Antibody mutations against a helical face of a DjlA domain protein

The antibody covers a mostly helical surface on its target, a co-chaperone DjlA N-terminal domain-containing protein from Gammaproteobacteria. One helix presents a mix of polar and hydrophobic side chains, flanked by the loop leading into it and an acidic patch from earlier in the chain. All structures and binding outcomes here are computed predictions, with no experiment behind them.

Target: MFESLKHWLETLDKESQLFEHTDSEVIHVALASLLYHVISVDGIENNREKREFKLIMANEFHLSEQQIMTLYVYVKNLKSDLQSDLLTVNSYLKDNPNLRMTLMSKLNQLIGVDGVNNEELNIFYQAMKVIFPDVAKQLTDR

Starting Fv: VH: QVQLVQSGAEVKKPGASVKVSCKASGYTSTLDYVHWVRQAPGQGLEWMGYILPSVGYTKYNEKFKGKATMTSDTSASTAYMELSSLRSDDTAVYYCARPSILRPGKRNYWGQGTTVTVSS VL: DIVMTQSPSTLSASVGDRVTITCKASQSIYKFLAWYQQKPGKAPKLLISDATKLQSGVPSRFSGSGSGTEFTLTISSLQPDDFATYFCQQYQSDSTTFGQGTKLEIK

Folding the sequences together gives this model.
């Protein structure tokens, strides 16, 4: 199950951008909040995951450190619902399979920074259920 | 269309404190921060720090830690900067600025400045 | 902190001259640089954002160039209204910083 997902993710371009040329506050907040759910899932924020958060946001939106830290502080205090953040991000992917795959690759990059734990895997599966419902069904159905 | 209006000029004696206000009118974003910038007479611009009013987060230039205190009142759309234990070298014009988080160059608003004069 | 070194500190020029002001960052700031014009008793006015993007209402004789660590403000044909002090500002880091300024004086 997890190995099939890893193989699928290996086919993705890890340097792809999701939301080129957008200044929508909604998607910036939603993506930052989604990534923050991964960072904070076990109640411990670490510097490696924080650095990976910064790299993803900088690459995706061409943000300065100042902008990224502002978003980080904001979403840390926002305490938004994971499902709501996923739905928002998914709506901006516009049913584009390549963008959907790119999002899952970026989540996998963040999850893998310090080794994978069960809480992070659960967030990943919840993301897959929203973004790739057909793939999620195939991985769990027999 | 944001306008930033600052409180009026202040003349203070050494050892006093002063609280400068910066009121925004017009639309603002919850992600917009308020920067405070100092300009001593004949000198350049010196960043003092910022506040993110939506969550009360502050970042200070190390030089001004313990000297400046930044607060906000979100219901009044007003940011404040208080200077304590004033000295003559605190004489300066103090500006607030509200850059846009997403497009800092497109929405870069400045207050008119507040002159603080500290004299014995 | 990212140190912004601006040169020259003072520049004397005549109306019609082409002038260039430079700004060096102590480390890469990518494109996150602004140029301001300030006249006595007034707040700074934003001229250029993201190194090259001219602000609305700013005359086209102003232009910005550069990326990374070296940046240039150019005024192609100096006008009487352009005699002022010019500042660069980096906003890459969480602790934004300004250059020390360039005073542009009539020769």
């Amino acid at each position: 199950m997890f190995e099939s997902l890893k193989h699928w993710l290996e086919t993705l371009d890890k340097e792809s951008q999701l939301f080129e040329h957008t200044d929508s506050e909604v998607i910036h907040v939603a993506l930052a909040s989604l990534l923050y759910h991964v960072i904070s899932v076990d109640g411990i924020e670490n510097n490696r995951e924080k650095r990976e958060f910064k790299l993803i946001m900088a690459n995706e939106f061409h943000l300065s450190e100042q902008q990224i830290m502002t978003l980080y502080v904001y979403v840390k205090n926002l305490k938004s619902d994971l499902q709501s953040d996923l739905l928002t991000v998914n709506s901006y992917l516009k049913d584009n399979p390549n963008l959907r795959m790119t999002l899952m690759s970026k989540l996998n990059q963040l999850i893998g920074v310090d080794g994978v734990n069960n809480e992070e895997l659960n967030i990943f599966y919840q993301a897959m259920k929203v973004i790739f419902p057909d793939v999620a069904k195939q991985l769990t159905d027999r | 269309q944001v306008q930033l209006v600052q409180s009026g000029a202040e003349v203070k004696k050494p050892g006093a404190s002063v609280k400068v206000s910066c009121k925004a009118s017009g639309y603002t974003s919850t992600l917009d921060y308020v920067h405070w910038v100092r300009q001593a007479p004949g000198q350049g611009l010196e960043w003092m720090g910022y506040i993110l009013p939506s969550v009360g987060y502050t970042k200070y230039n190390e030089k001004f830690k313990g000297k400046a205190t930044m607060t906000s009142d979100t219901s009044a759309s007003t940011a404040y900067m208080e200077l304590s234990s004033l000295r003559s070298d605190d004489t300066a014009v103090y500006y607030c600025a509200r850059p846009s988080i997403l497009r800092p160059g497109k929405r870069n608003y400045w207050g008119q400045g507040t002159t603080v004069t500290v004299s014995s | 902190d990212i140190v912004m070194t601006q040169s020259p500190s003072t520049l004397s020029a005549s109306v019609g001259d082409r002038v260039t002001i430079t700004c060096k960052a102590s480390q890469s700031i990518y494109k996150f640089l602004a140029w301001y014009q300030q006249k006595p008793g007034k707040a700074p006015k934003l001229l250029i954002s993201d190194a090259t993007k001219l602000q609305s209402g700013v005359p086209s004789r102003f232009s910005g160039s550069g990326s990374g660590t070296e940046f240039t403000l150019t005024i192609s044909s100096l006008q009487p209204d352009d005699f002022a002090t010019y500042f660069c500002q980096q906003y890459q880091s969480d602790s934004t910083t300004f250059g020390q300024g360039t005073k542009l004086e009539i020769k």

Antibody residues carry HC or LC, for heavy or light chain, and are numbered sequentially along each. Unprefixed residues belong to the target.

1. LC Q92E, S93G and T96S, all in CDR-L3, make binding far less likely, by the model. Originally, LC Gln92 forms backbone hydrogen bonds with Glu65 and Gln66, while the other two residues only graze this region. The mutant cannot be placed reliably, so contacts cannot explain the loss. The starting design remains the incumbent.

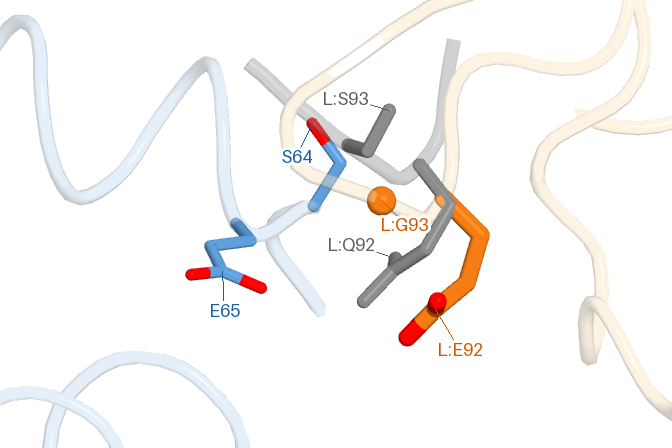
LC Q92E and S93G near Ser64 and Glu65, with old side chains gray, new ones orange and the target blue. The close-ups each come from a single predicted structure, whose polar contacts are dashed; the discussion ignores those that don't recur across predictions.

2. HC Y33F with HC L102F leaves expected affinity about unchanged. In CDR-H1, removing the tyrosine hydroxyl costs the hydrogen bond to Gln66, though the ring still lies against Thr70. In CDR-H3, HC Phe102 keeps His28 and trades Glu25 for Leu63, Gln67 and Leu71. Gains and losses may cancel, and neither mutation is kept.

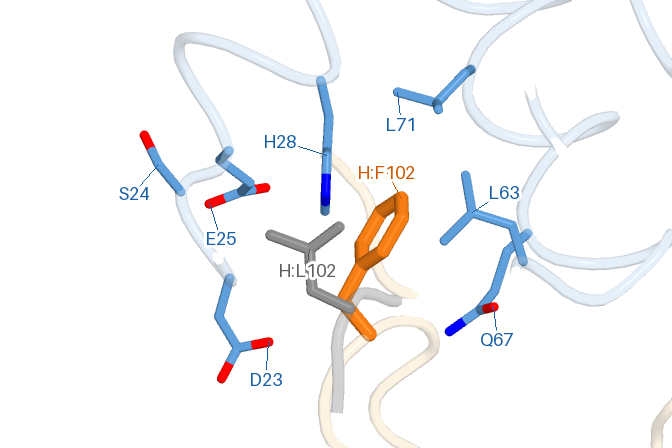
HC L102F among Glu25, His28, Leu63, Gln67 and Leu71.

3. HC V55N, in CDR-H2, is expected to reduce affinity sharply. The valine rests against Asn77, and a polar amide may be a poor substitute for its methyl groups, although the mutant gives no trustworthy pose to inspect. Valine stays.

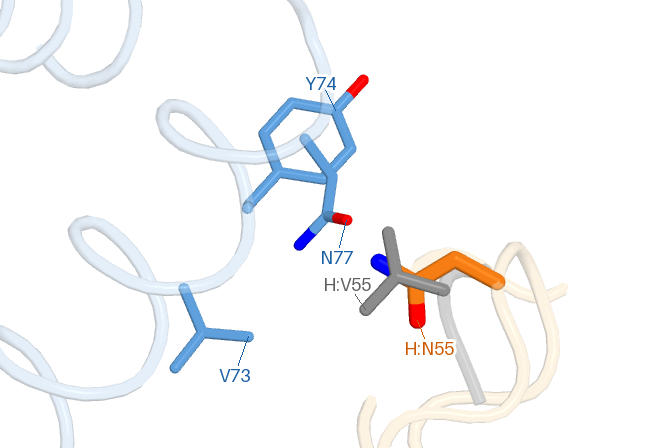
HC V55N, superimposed on the earlier pose, beside Val73, Tyr74 and Asn77.

4. With HC Y33D and LC Y30K, the design is more likely to bind, by the model, and becomes the incumbent. HC Asp33 gives up the ring's packing and its bond to Gln66, and hydrogen-bonds to Thr70 instead. HC Leu102 also reaches Leu71. In CDR-L1, the tyrosine only brushes His62, and the lysine finds no lasting partner. Either mutation could be responsible.

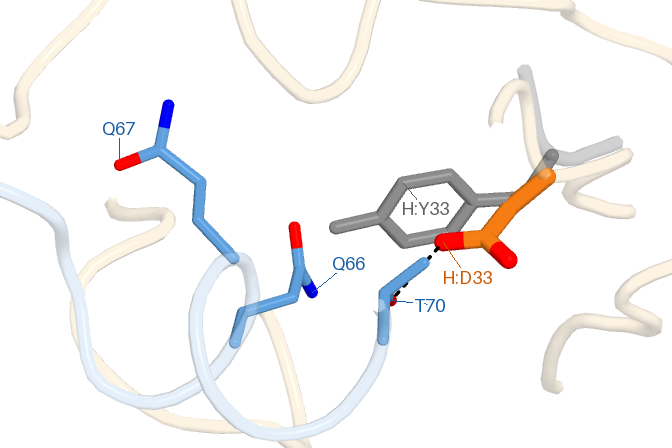
HC Y33D facing Gln66, Gln67 and Thr70.

5. Combining HC H35S with LC Q92Y and D94Y lowers expected affinity. The tyrosines add contacts: LC Tyr92 lies against Ser64 and Glu65, and LC Tyr94 keeps Met69 while gaining a backbone hydrogen bond to Gln66. However, HC Ser35 loses the histidine's faint contact with Gln66, HC Asp33 releases Thr70, and HC Leu102 leaves Glu25. These losses may outweigh the gains, and the incumbent stands.

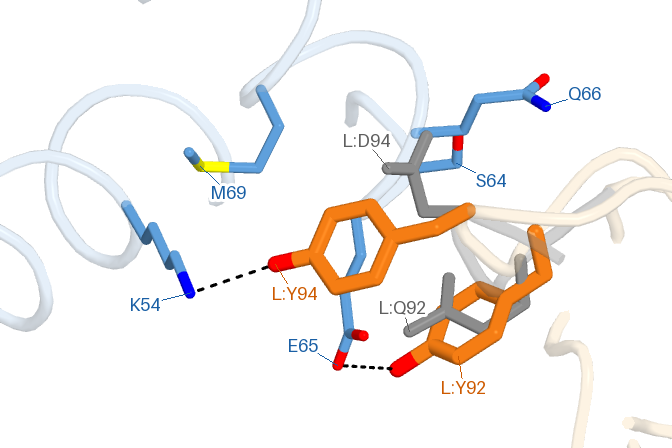
LC Q92Y and D94Y alongside Ser64, Glu65, Gln66 and Met69.

6. LC Q92E alone makes the design less likely to bind, by the model, and is set aside. The backbone bonds to Glu65 and Gln66 persist, so no lost contact explains this. Extra negative charge near Glu65 is a plausible cost.

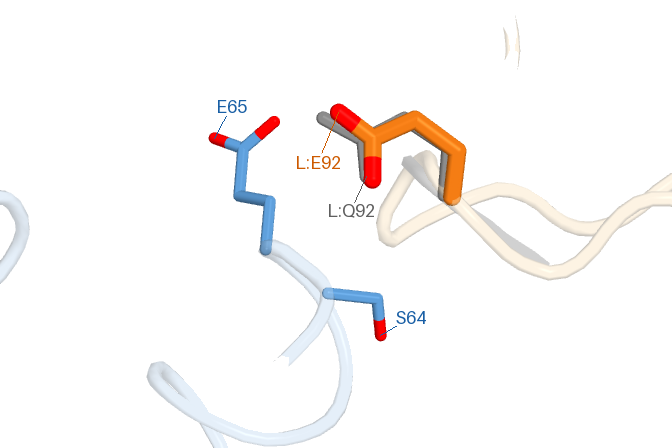
LC Q92E next to Ser64 and Glu65.

7. HC D33I is expected to enhance affinity and joins the incumbent. The hydrogen bond to Thr70 disappears, and isoleucine only skims Gln66 and Thr70. Stripping water from a carboxylate at an interface is costly, and the aspartate's bond may not repay that cost.

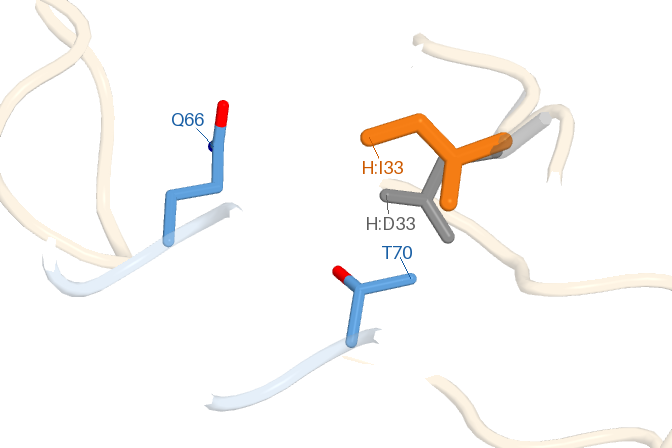
HC D33I opposite Gln66 and Thr70.

8. The model rates HC Y57F with HC R103P less likely to bind, so both are dropped. In CDR-H2, phenylalanine keeps the tyrosine's contact with Val73. In CDR-H3, proline still meets Asp23 and adds His28, but offers the acidic patch no positive charge. It may also reshape the loop, since HC Leu102 loses Glu25. Elsewhere, HC Leu52 loses Tyr74.

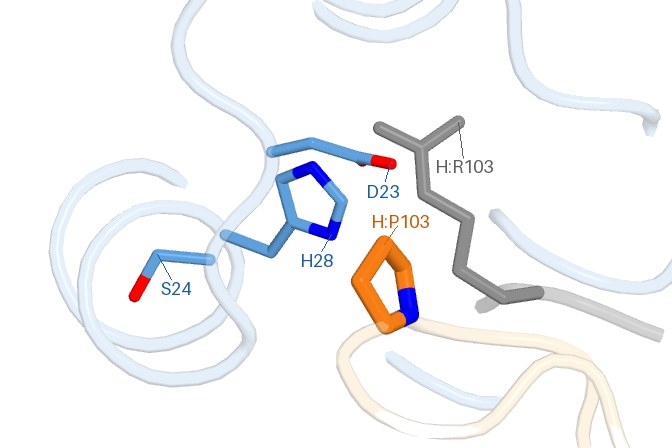
HC R103P near Asp23, Ser24 and His28, with the earlier binder superimposed on the new pose.

9. HC V55N, now in the current incumbent, again reduces expected affinity. Asparagine keeps the contact with Asn77 and even adds a hydrogen bond to the backbone of Val73. Taken with design 3, this suggests that a nonpolar side chain is worth more here than the extra bond. Valine is retained.

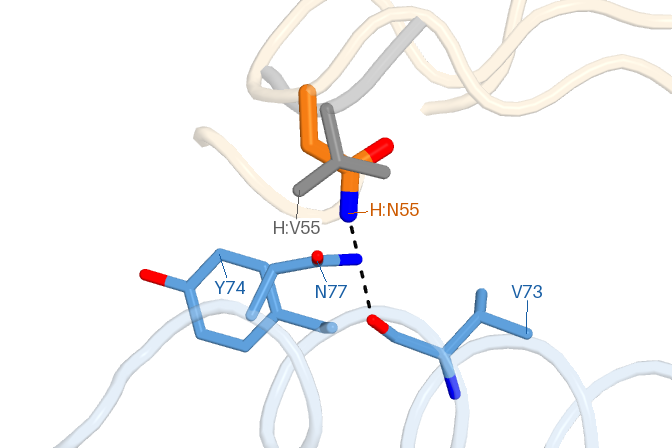
HC V55N with Val73, Tyr74 and Asn77.

10. HC H35N, HC Y57L and LC Q92K together are far less likely to bind, by the model. HC Asn35 loses a marginal contact with Gln66, while HC Leu57 still meets Val73. LC Lys92 keeps the backbone bond to Glu65 but loses the one to Gln66. A looser hold on the start of the helix could matter, though no mutation is isolated. None is kept.

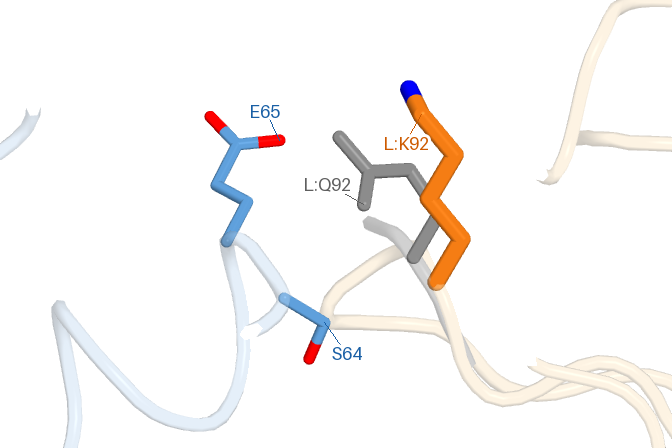
LC Q92K beside Ser64 and Glu65.

11. HC T30M, LC Q92E and LC D94N are expected to enhance affinity, and all enter the incumbent. In CDR-H1, methionine gives up the threonine's hydrogen bond to Tyr74 but stays against the ring, which HC Val55 now touches too. LC Glu92 keeps its backbone bonds and adds Ser64, and LC Asn94 settles more firmly against Met69. Since LC Q92E alone is unfavorable in design 6, context seems to matter: removing the charge of LC Asp94 may offset the new one.

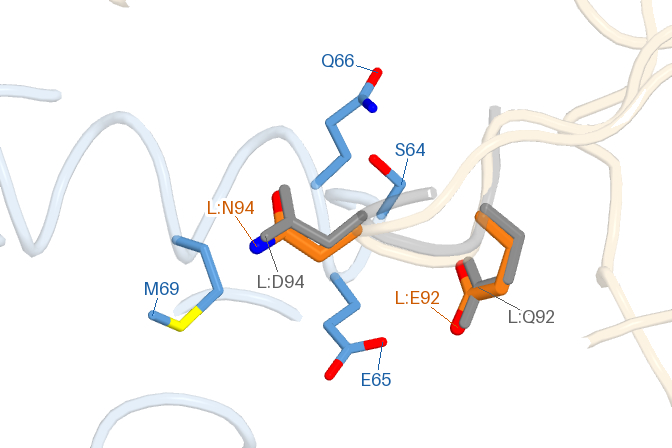
LC Q92E and D94N near Ser64, Glu65, Gln66 and Met69.

12. Predicted affinity falls with HC L102N and LC E92L, and the incumbent holds. LC Leu92 preserves the glutamate's contacts. HC Asn102, however, leaves Glu25 and His28 and merely grazes Asp23 and Gln67, while HC Arg103 loses its packing against Asp23. That points to CDR-H3 as the likelier cause.

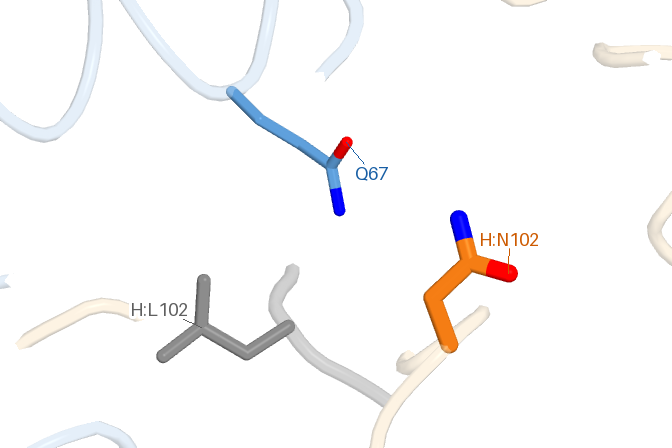
HC L102N near Gln67, with the earlier binder superimposed on the new pose.

13. HC Y27N with HC S54W is expected to reduce affinity greatly. HC Asn27 loses a light contact with Glu25, and the tryptophan, like the serine in CDR-H2 before it, lies against Tyr74. Some new contacts form elsewhere, but HC Ser29 loses its hydrogen bond to Glu25, HC Leu31 leaves Leu71, and HC Ile101 loses its packing against Gln67. Either change in size could displace the loops, and both are discarded.

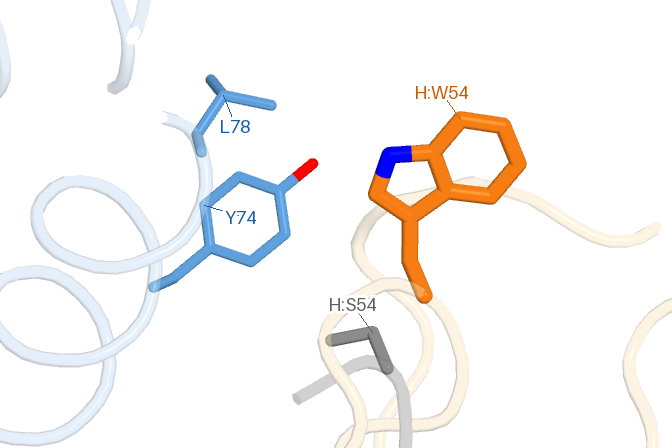
HC S54W beside Tyr74 and Leu78.

14. HC L31N makes binding far less likely, by the model. This CDR-H1 leucine nestles among Glu25, Leu71 and Tyr74, bridging two helical segments. Asparagine is similar in size but polar, and yields no dependable pose. Hydrophobic packing therefore appears important here, and leucine stays.

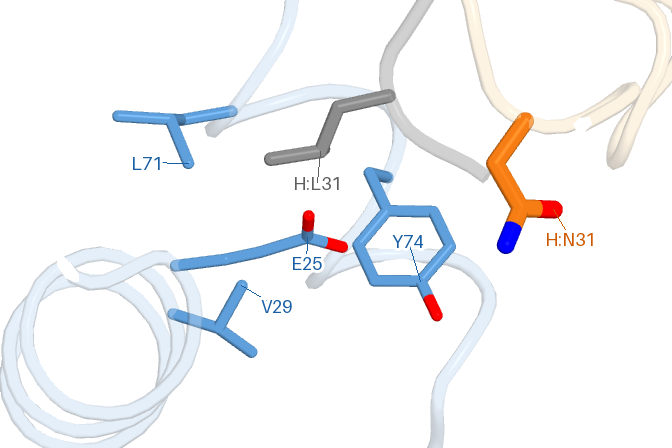
HC L31N, superimposed on the earlier pose, among Glu25, Val29, Leu71 and Tyr74.

15. HC S54L is expected to reduce affinity and is not adopted. Leucine keeps the serine's contact with Tyr74, but HC Met30 shifts from that ring to Val29, and LC Asn94 loses Met69. As with tryptophan, extra bulk may crowd the residues around Tyr74.

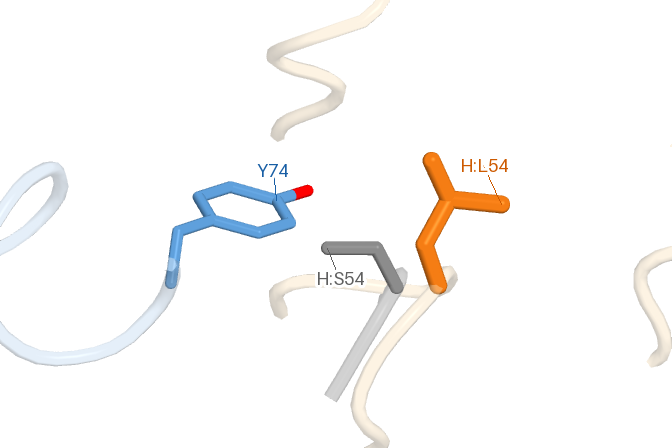
HC S54L against Tyr74.

The best overall is design 11, which carries HC T30M and Y33I with LC Y30K, Q92E and D94N. By the model it is far more likely to bind than the starting design, although confidence in its interface is only moderate.

Final Fv: VH: QVQLVQSGAEVKKPGASVKVSCKASGYTSMLDIVHWVRQAPGQGLEWMGYILPSVGYTKYNEKFKGKATMTSDTSASTAYMELSSLRSDDTAVYYCARPSILRPGKRNYWGQGTTVTVSS VL: DIVMTQSPSTLSASVGDRVTITCKASQSIKKFLAWYQQKPGKAPKLLISDATKLQSGVPSRFSGSGSGTEFTLTISSLQPDDFATYFCQQYESNSTTFGQGTKLEIK

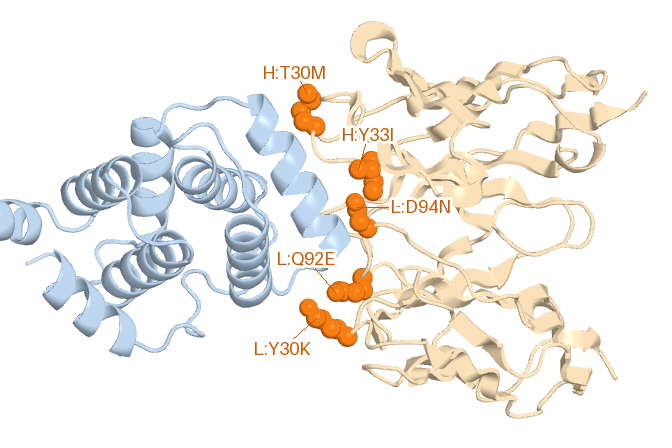
The final complex, with the target pale blue, the antibody pale orange and the mutated side chains as orange spheres.

The predictions favor nonpolar contacts along the helix from Gln66 to Asn77. Single mutations give the clearest support for HC Leu31 against Leu71 and Tyr74, HC Val55 beside Asn77, and isoleucine over aspartate at HC 33. HC 54 appears best kept small, leaving HC Met30 room at Tyr74.

At the acidic patch, the favored design has HC Ser29 hydrogen-bonded to Glu25, hydrophobic HC Leu102 against His28, and HC Arg103 in a salt bridge with Asp23, though none is tested alone. LC Tyr91 and LC Glu92 hold Ser64 through Gln66 by backbone hydrogen bonds, and acid at LC 92 is favored only alongside HC T30M and LC D94N. The predictions argue against asparagine at the hydrophobic positions, bulk at HC 54 and uncompensated negative charge near Glu65.